# Designing an antibody against a ribonuclease P protein

The target is the ribonuclease P protein component from Magnetococcales: MQRDASFPRSSRILDGAEFKLVTSSGRKLGGRFFLLFARQVPLERSRLGITVSRKVGNAVVRNRIKRHLREFFRRQRPLLQRGYDWVVIARPQAGGAVAAGLQQDLVKLFAGFVHRD

The starting antibody Fv, with its heavy (H:) and light (L:) chains each numbered sequentially: VH: QVQLKESGPGLVAPSQSLSITCTVSGFSLSDSILHWVRQPPGKGLEWLGVIWINGSAYYNSALMSRVSISKDNSKSQVFLKMKSLQTDDTAMYYCARMFAYDPDEDEDTDYWGQGTSVTVSS VL: QAVVTQESALTTSPGETVTLTCRSSTGDDQYPLDANWVQEKPDHLFTGLIGGMNDRAPGVPARFSGSLIGDKAALTITGAQTEDEAIYFCALEYGNIWVFGGGTKLTVL

All structures and binding outcomes described here are computed predictions, not measurements.

Step 1. L:N96H replaces an asparagine in CDR-L3 that only grazes target G26 and K28. The variant scores below the parent, the best design so far, which stays in place until a variant outscores it. No reliable binding pose emerges, so it is unclear why histidine is disfavored in this design.

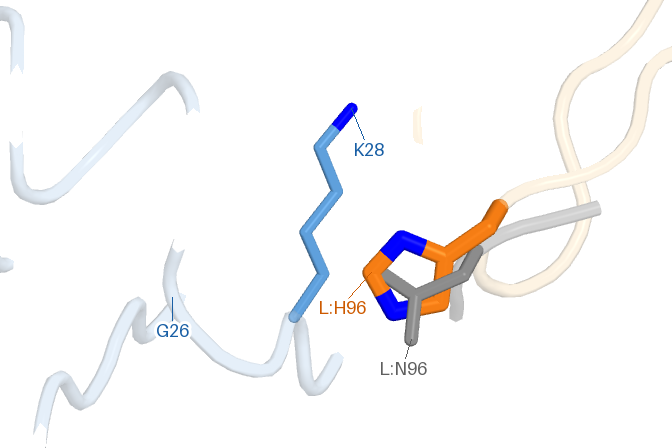
L:N96H near target G26 and K28, with the old side chain in gray, the new one in orange and target residues in blue. In every panel, a dashed line is a polar contact in that particular model; the text goes by what most predictions agree on, which may be fewer bonds.

Step 2. L:A57L enlarges a CDR-L2 alanine that has no consistent contact with the target. This scores below the parent. The pose is uncertain, and the contacts offer no explanation.

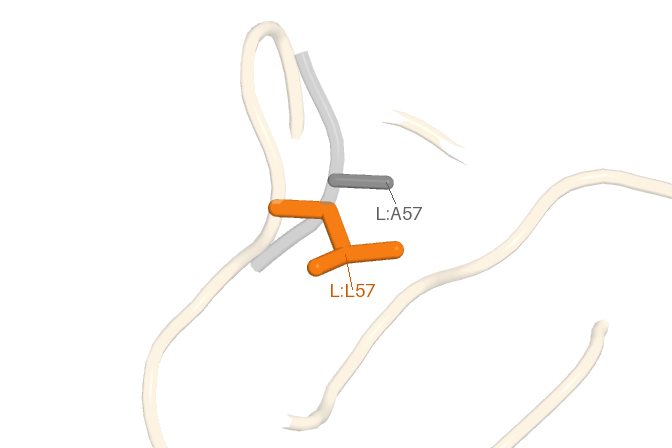
L:A57L, with no target residue close enough to draw.

Step 3. In CDR-L2, L:M53D changes a methionine that rests against target L35 and R91 and makes a backbone hydrogen bond to target K55. The result scores below the parent and cannot be placed with confidence. Although positive charges lie nearby, a short, charged aspartate probably cannot replace methionine's nonpolar packing.

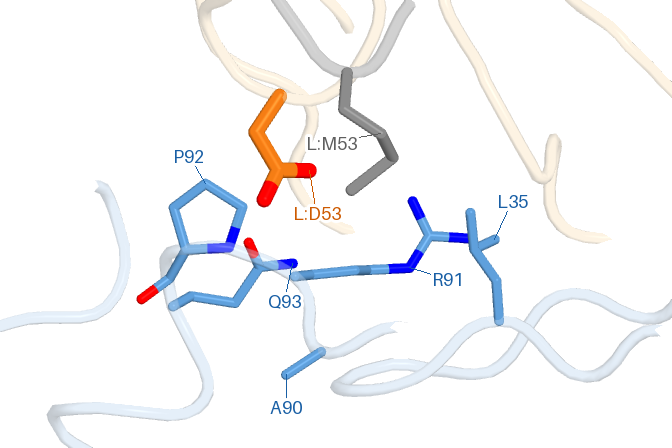
L:M53D laid onto the parent's pose, near target L35, R91 and P92.

Step 4. H:Y101H + H:D102T + L:Y31D alters CDR-H3 and CDR-L1. H:Y101 lies against target I89, H:D102 has no lasting contact, and L:Y31 covers target G31 and R32. Together the substitutions score below the parent. There is no dependable pose; losing the packing of both tyrosines is a plausible cause, but the effects cannot be separated here.

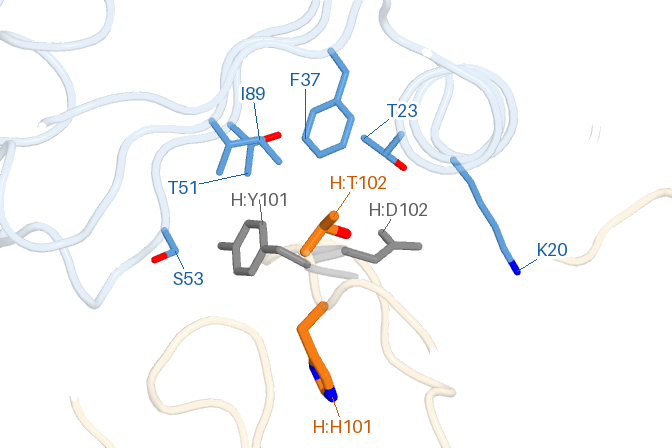
H:Y101H + H:D102T, with target K20, T23, F37, T51 and I89.

Step 5. H:I53L + L:P32T + L:L33G changes three contacting residues. H:I53 in CDR-H2 touches target S24, while in CDR-L1 the L:P32 backbone hydrogen-bonds to target R91 and L:L33 nestles against target K28, L29 and L35. The variant scores below the parent, with its pose unresolved. Glycine removes a whole packing side chain and loosens the backbone, which may contribute.

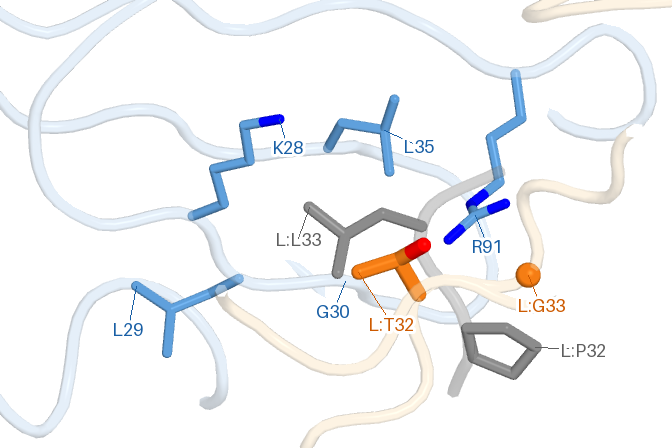
L:P32T + L:L33G overlaid on the parent's pose, beside target K28, L29, L35 and R91.

Step 6. L:D55Y puts tyrosine in place of the CDR-L2 aspartate that forms a salt bridge with target K55. It scores below the parent. No trustworthy pose is available, but a neutral ring cannot supply the lysine's countercharge, making the lost ion pair a likely reason.

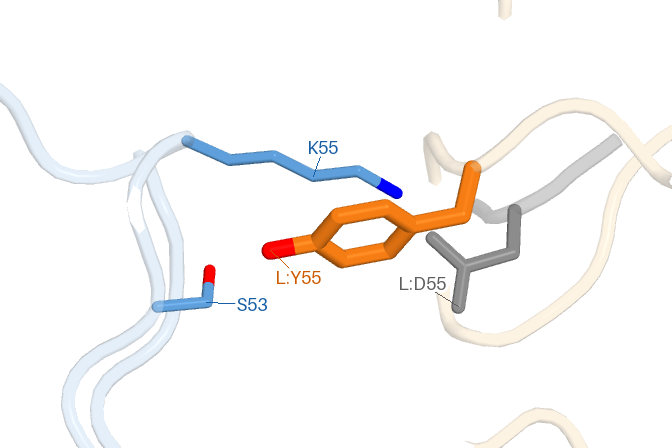
L:D55Y placed on the parent's pose, next to target S53 and K55.

Step 7. H:Y101G + L:Y31G swaps two tyrosines for glycine, the first touching target I89 and the second target G31 and R32. The pair scores below the parent and yields no convincing pose. Lost aromatic surface and floppier loops could both matter, at either position.

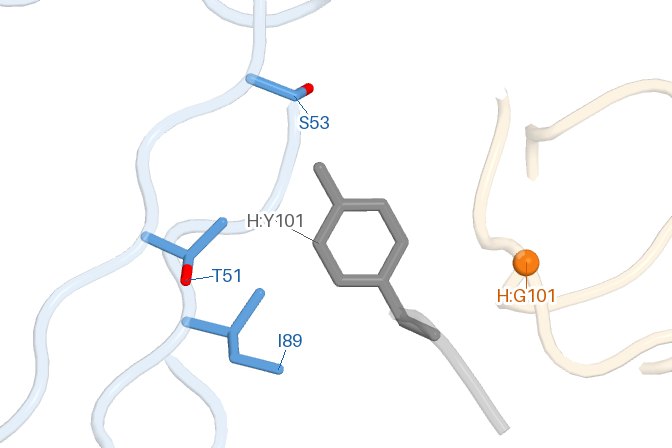
H:Y101G laid onto the parent's pose, with target T51, S53 and I89.

Step 8. H:Y101H now appears alone, changing only the tyrosine against target I89. On its own it scores below the parent. The histidine's contacts are uncertain, but the result suggests that a smaller, more polar ring is a poor stand-in for this tyrosine.

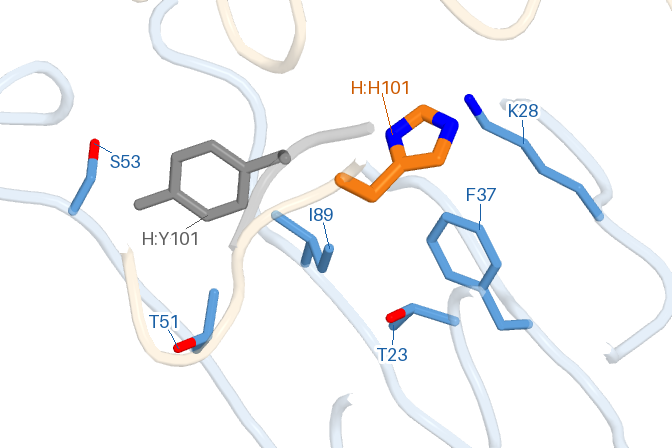
H:Y101H among target T23, F37, T51 and I89.

Step 9. L:P32W replaces the CDR-L1 proline whose backbone hydrogen-bonds to target R91. The tryptophan variant scores below the parent, without a well-defined pose. Proline restricts the backbone, so it may hold the loop in a shape that presents this bond.

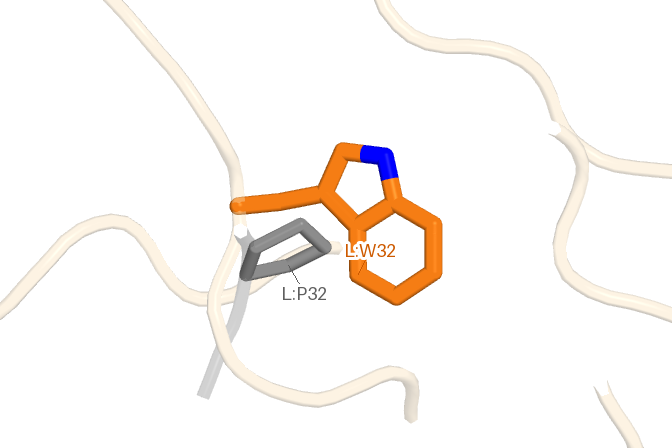
L:P32W overlaid on the parent's pose, with no target residue near enough to show.

Step 10. Next door, L:L33V shortens the leucine that sits against target K28, L29 and L35. This scores above the parent and is carried forward. Valine keeps those contacts and adds a backbone hydrogen bond to target R91. A compact, branched side chain probably preserves the nonpolar fit while letting the backbone settle closer to the arginine.

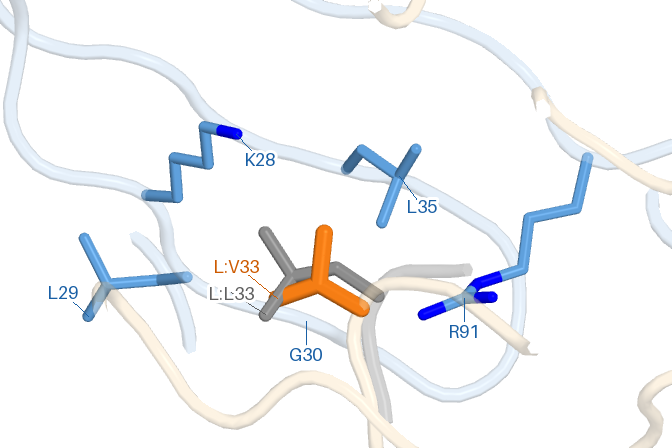
L:L33V with target K28, L29, G30, L35 and R91.

Step 11. H:D104N + L:Y31H + L:P32V spans CDR-H3 and CDR-L1. In the new parent, H:D104 brushes target T51, L:Y31 lies on target G31 and R32 and hydrogen-bonds to the latter, and the L:P32 backbone bonds to target R91. The combination scores far below the parent. Its pose is unreliable, though disturbing two adjacent CDR-L1 contacts is a reasonable suspect.

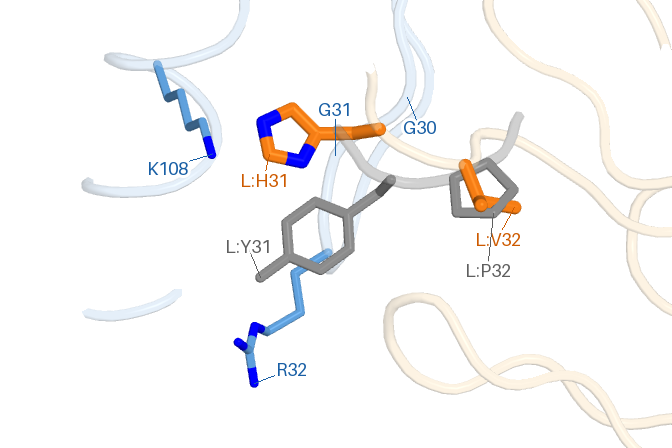
L:Y31H + L:P32V set on the parent's pose, near target G30, G31, R32 and K108.

Step 12. H:P103S + L:M53W + L:D55Y changes CDR-H3 and CDR-L2. H:P103 touches target T51 and I89. L:M53 meets target L35, I89 and R91, and its backbone bonds to target K55, the salt-bridge partner of L:D55. This variant scores far below the parent and has no clear pose. L:D55Y is already unfavorable alone in step 6, and a bulky tryptophan or the loss of a rigid proline may add to the cost.

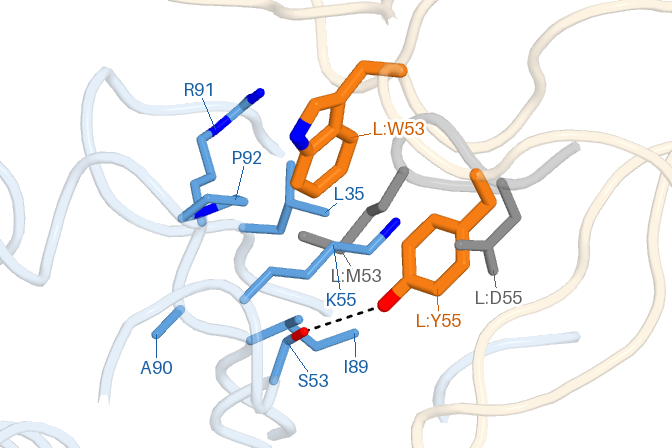
L:M53W + L:D55Y, with target L35, K55, I89 and R91.

Step 13. H:W52N exchanges a large CDR-H2 tryptophan, lying against target S24, S25 and K28, for a small amide. It scores above the parent and takes its place. The asparagine only skims target S24 and S25. Elsewhere, L:N96 gains a hydrogen bond to the target G26 backbone, while L:D28 loses a backbone hydrogen bond to target K108. Removing bulk may let CDR-L3 approach this polar stretch more closely.

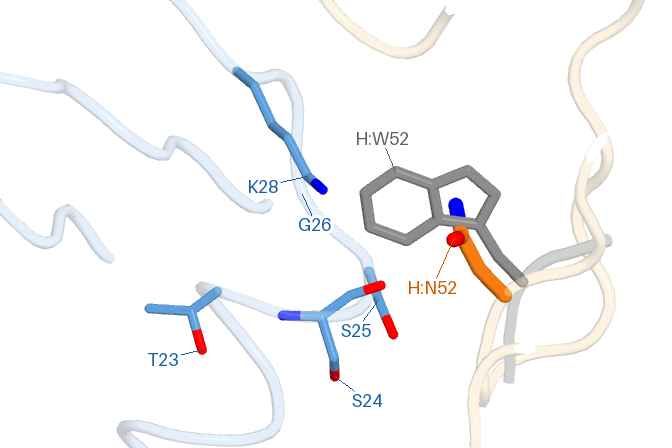
H:W52N beside target S24, S25, G26 and K28.

Step 14. L:Q30G + L:N96H replaces a CDR-L1 glutamine with no persistent contact and the asparagine now bonded to the target G26 backbone. The pair scores above the parent, and both substitutions are kept. L:H96 retains that bond and also leans on target S25 and K28. H:N52 gains a hydrogen bond to the target S24 backbone, H:E105 a salt bridge with target R54, and L:V33 contact with target F37. Since L:N96H alone scores below its parent in step 1, context appears to matter: removing H:W52 may have made room for the ring, or L:Q30G may supply the gain.

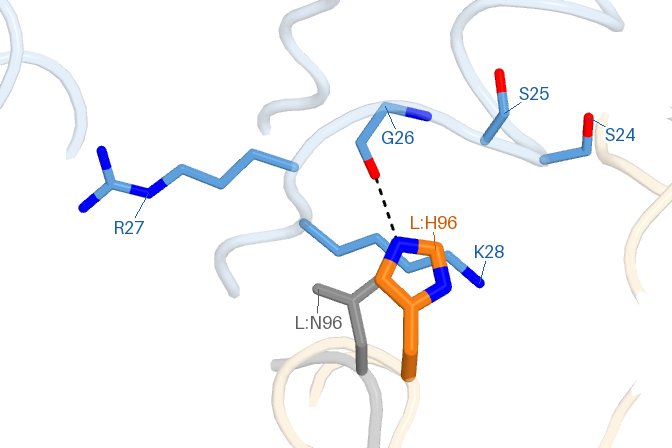
L:N96H with target S24, S25, G26, R27 and K28.

Step 15. H:I53L + H:A100Y + L:E93M involves three loops. H:I53 touches target S24, H:A100 in CDR-H3 has no regular partner, and L:E93 in CDR-L3 both presses against target K28 and forms a salt bridge with it. The design scores far below the parent. The pose shifts, putting H:L53 against target A17, K20 and L21, H:Y100 against target S24, and L:M93 against target F37. Other contacts rearrange too, and the salt bridges to target K28 and R54 both disappear. The new packing apparently cannot make up for those charge pairs, though no single substitution can be blamed.

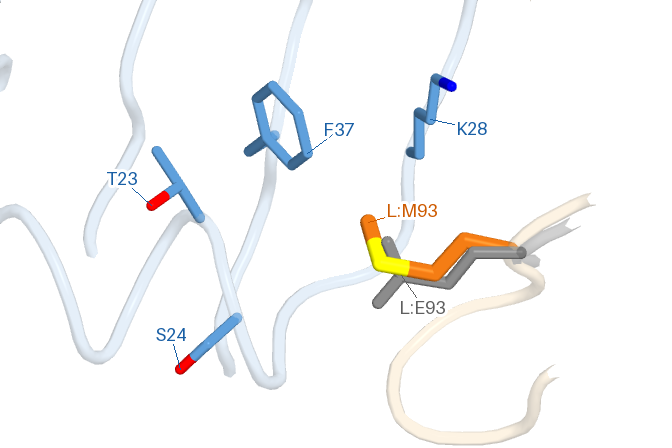
L:E93M with the parent laid onto the new pose, near target T23, S24, K28 and F37.

Step 16. H:Y101F removes the hydroxyl from a tyrosine now surrounded by target T23, L35, F37 and I89. Phenylalanine scores below the parent. It still meets target L35, F37 and I89 and makes a backbone hydrogen bond to target T23, but no longer packs against that threonine, and H:E105 loses its salt bridge with target R54. The hydroxyl may help position CDR-H3; taken with step 8, this suggests that both the ring and its polar tip matter.

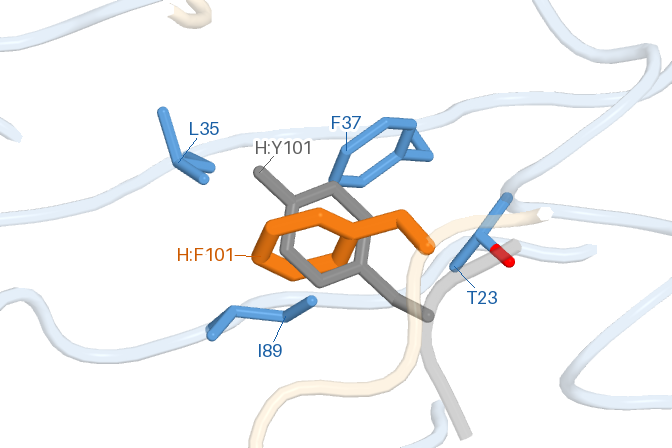
H:Y101F among target T23, L35, F37 and I89.

Step 17. H:A100Q + H:D102G + L:G95N alters CDR-H3 and CDR-L3. H:A100 has no stable contact, H:D102 now forms a salt bridge with target K20, and L:G95 just reaches target K28. The trio scores above the parent and is carried forward. H:Q100 lightly touches target K20 and S24, the H:G102 backbone hydrogen-bonds to target T51, and L:N95 bonds to the target K28 backbone. These bonds, perhaps helped by glycine's flexibility, seem to outweigh the lost salt bridge, although the credit belongs to the set.

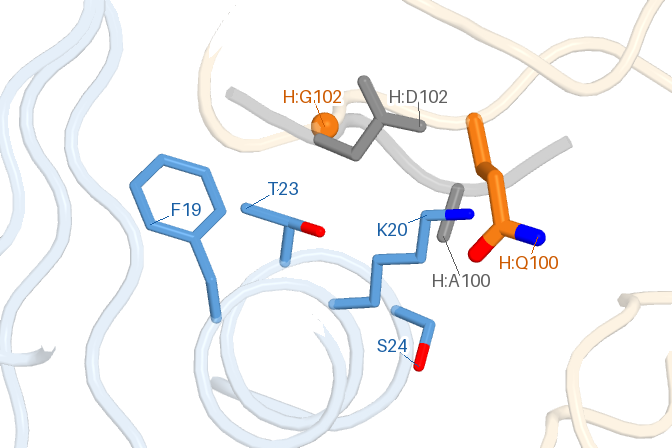
H:A100Q + H:D102G, with target F19, K20, T23 and S24.

The best design overall comes from step 17 and carries H:W52N + H:A100Q + H:D102G + L:Q30G + L:L33V + L:G95N + L:N96H. It scores far above the starting antibody, and its interface is predicted with confidence.

Its sequence is: VH: QVQLKESGPGLVAPSQSLSITCTVSGFSLSDSILHWVRQPPGKGLEWLGVININGSAYYNSALMSRVSISKDNSKSQVFLKMKSLQTDDTAMYYCARMFQYGPDEDEDTDYWGQGTSVTVSS VL: QAVVTQESALTTSPGETVTLTCRSSTGDDGYPVDANWVQEKPDHLFTGLIGGMNDRAPGVPARFSGSLIGDKAALTITGAQTEDEAIYFCALEYNHIWVFGGGTKLTVL

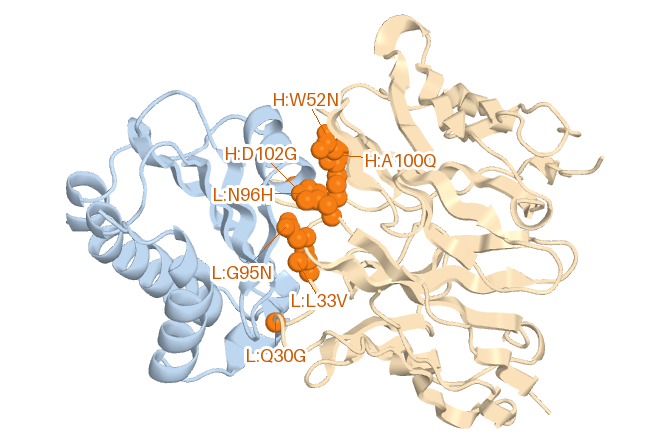
The whole final complex, with the target in pale blue, the binder in pale orange and side chains that differ from the start as orange spheres.

What does this target want from a binder? The predictions favor well-fitted packing on target L35, F37 and I89. H:Y101 covers this patch, and tyrosine is preferred there to both histidine and phenylalanine. L:V33 shares target L35 and F37 and also reaches target K28 and L29, with compact valine favored over leucine. Further packing comes from H:I33 and H:I53 on target S24, H:P103 on target F19, and L:Y31 on target G31 and R32, though none of these is tested alone.

Around that patch, the favored design answers positive charges with acidic side chains: L:E93 pairs with target K28, L:D55 with target K55, and H:E105 with target R54. Polar side chains suit the stretch from target S24 to K28, where H:N52 is preferred to a bulky tryptophan and L:N95 and L:H96 hydrogen-bond to the target backbone. The antibody's own backbone contributes too, with H:G102 bonding to target T51, L:P32 to target R91, and L:N54 to target K55.

The predictions argue against aspartate in place of L:M53, tryptophan in place of L:P32 and tyrosine in place of L:D55. They also disfavor combinations that strip contacting side chains from CDR-L1 or remove the charge of L:E93. Finally, they favor judging each substitution in its current surroundings, since one that scores below an early parent can belong to a set that scores above a later one.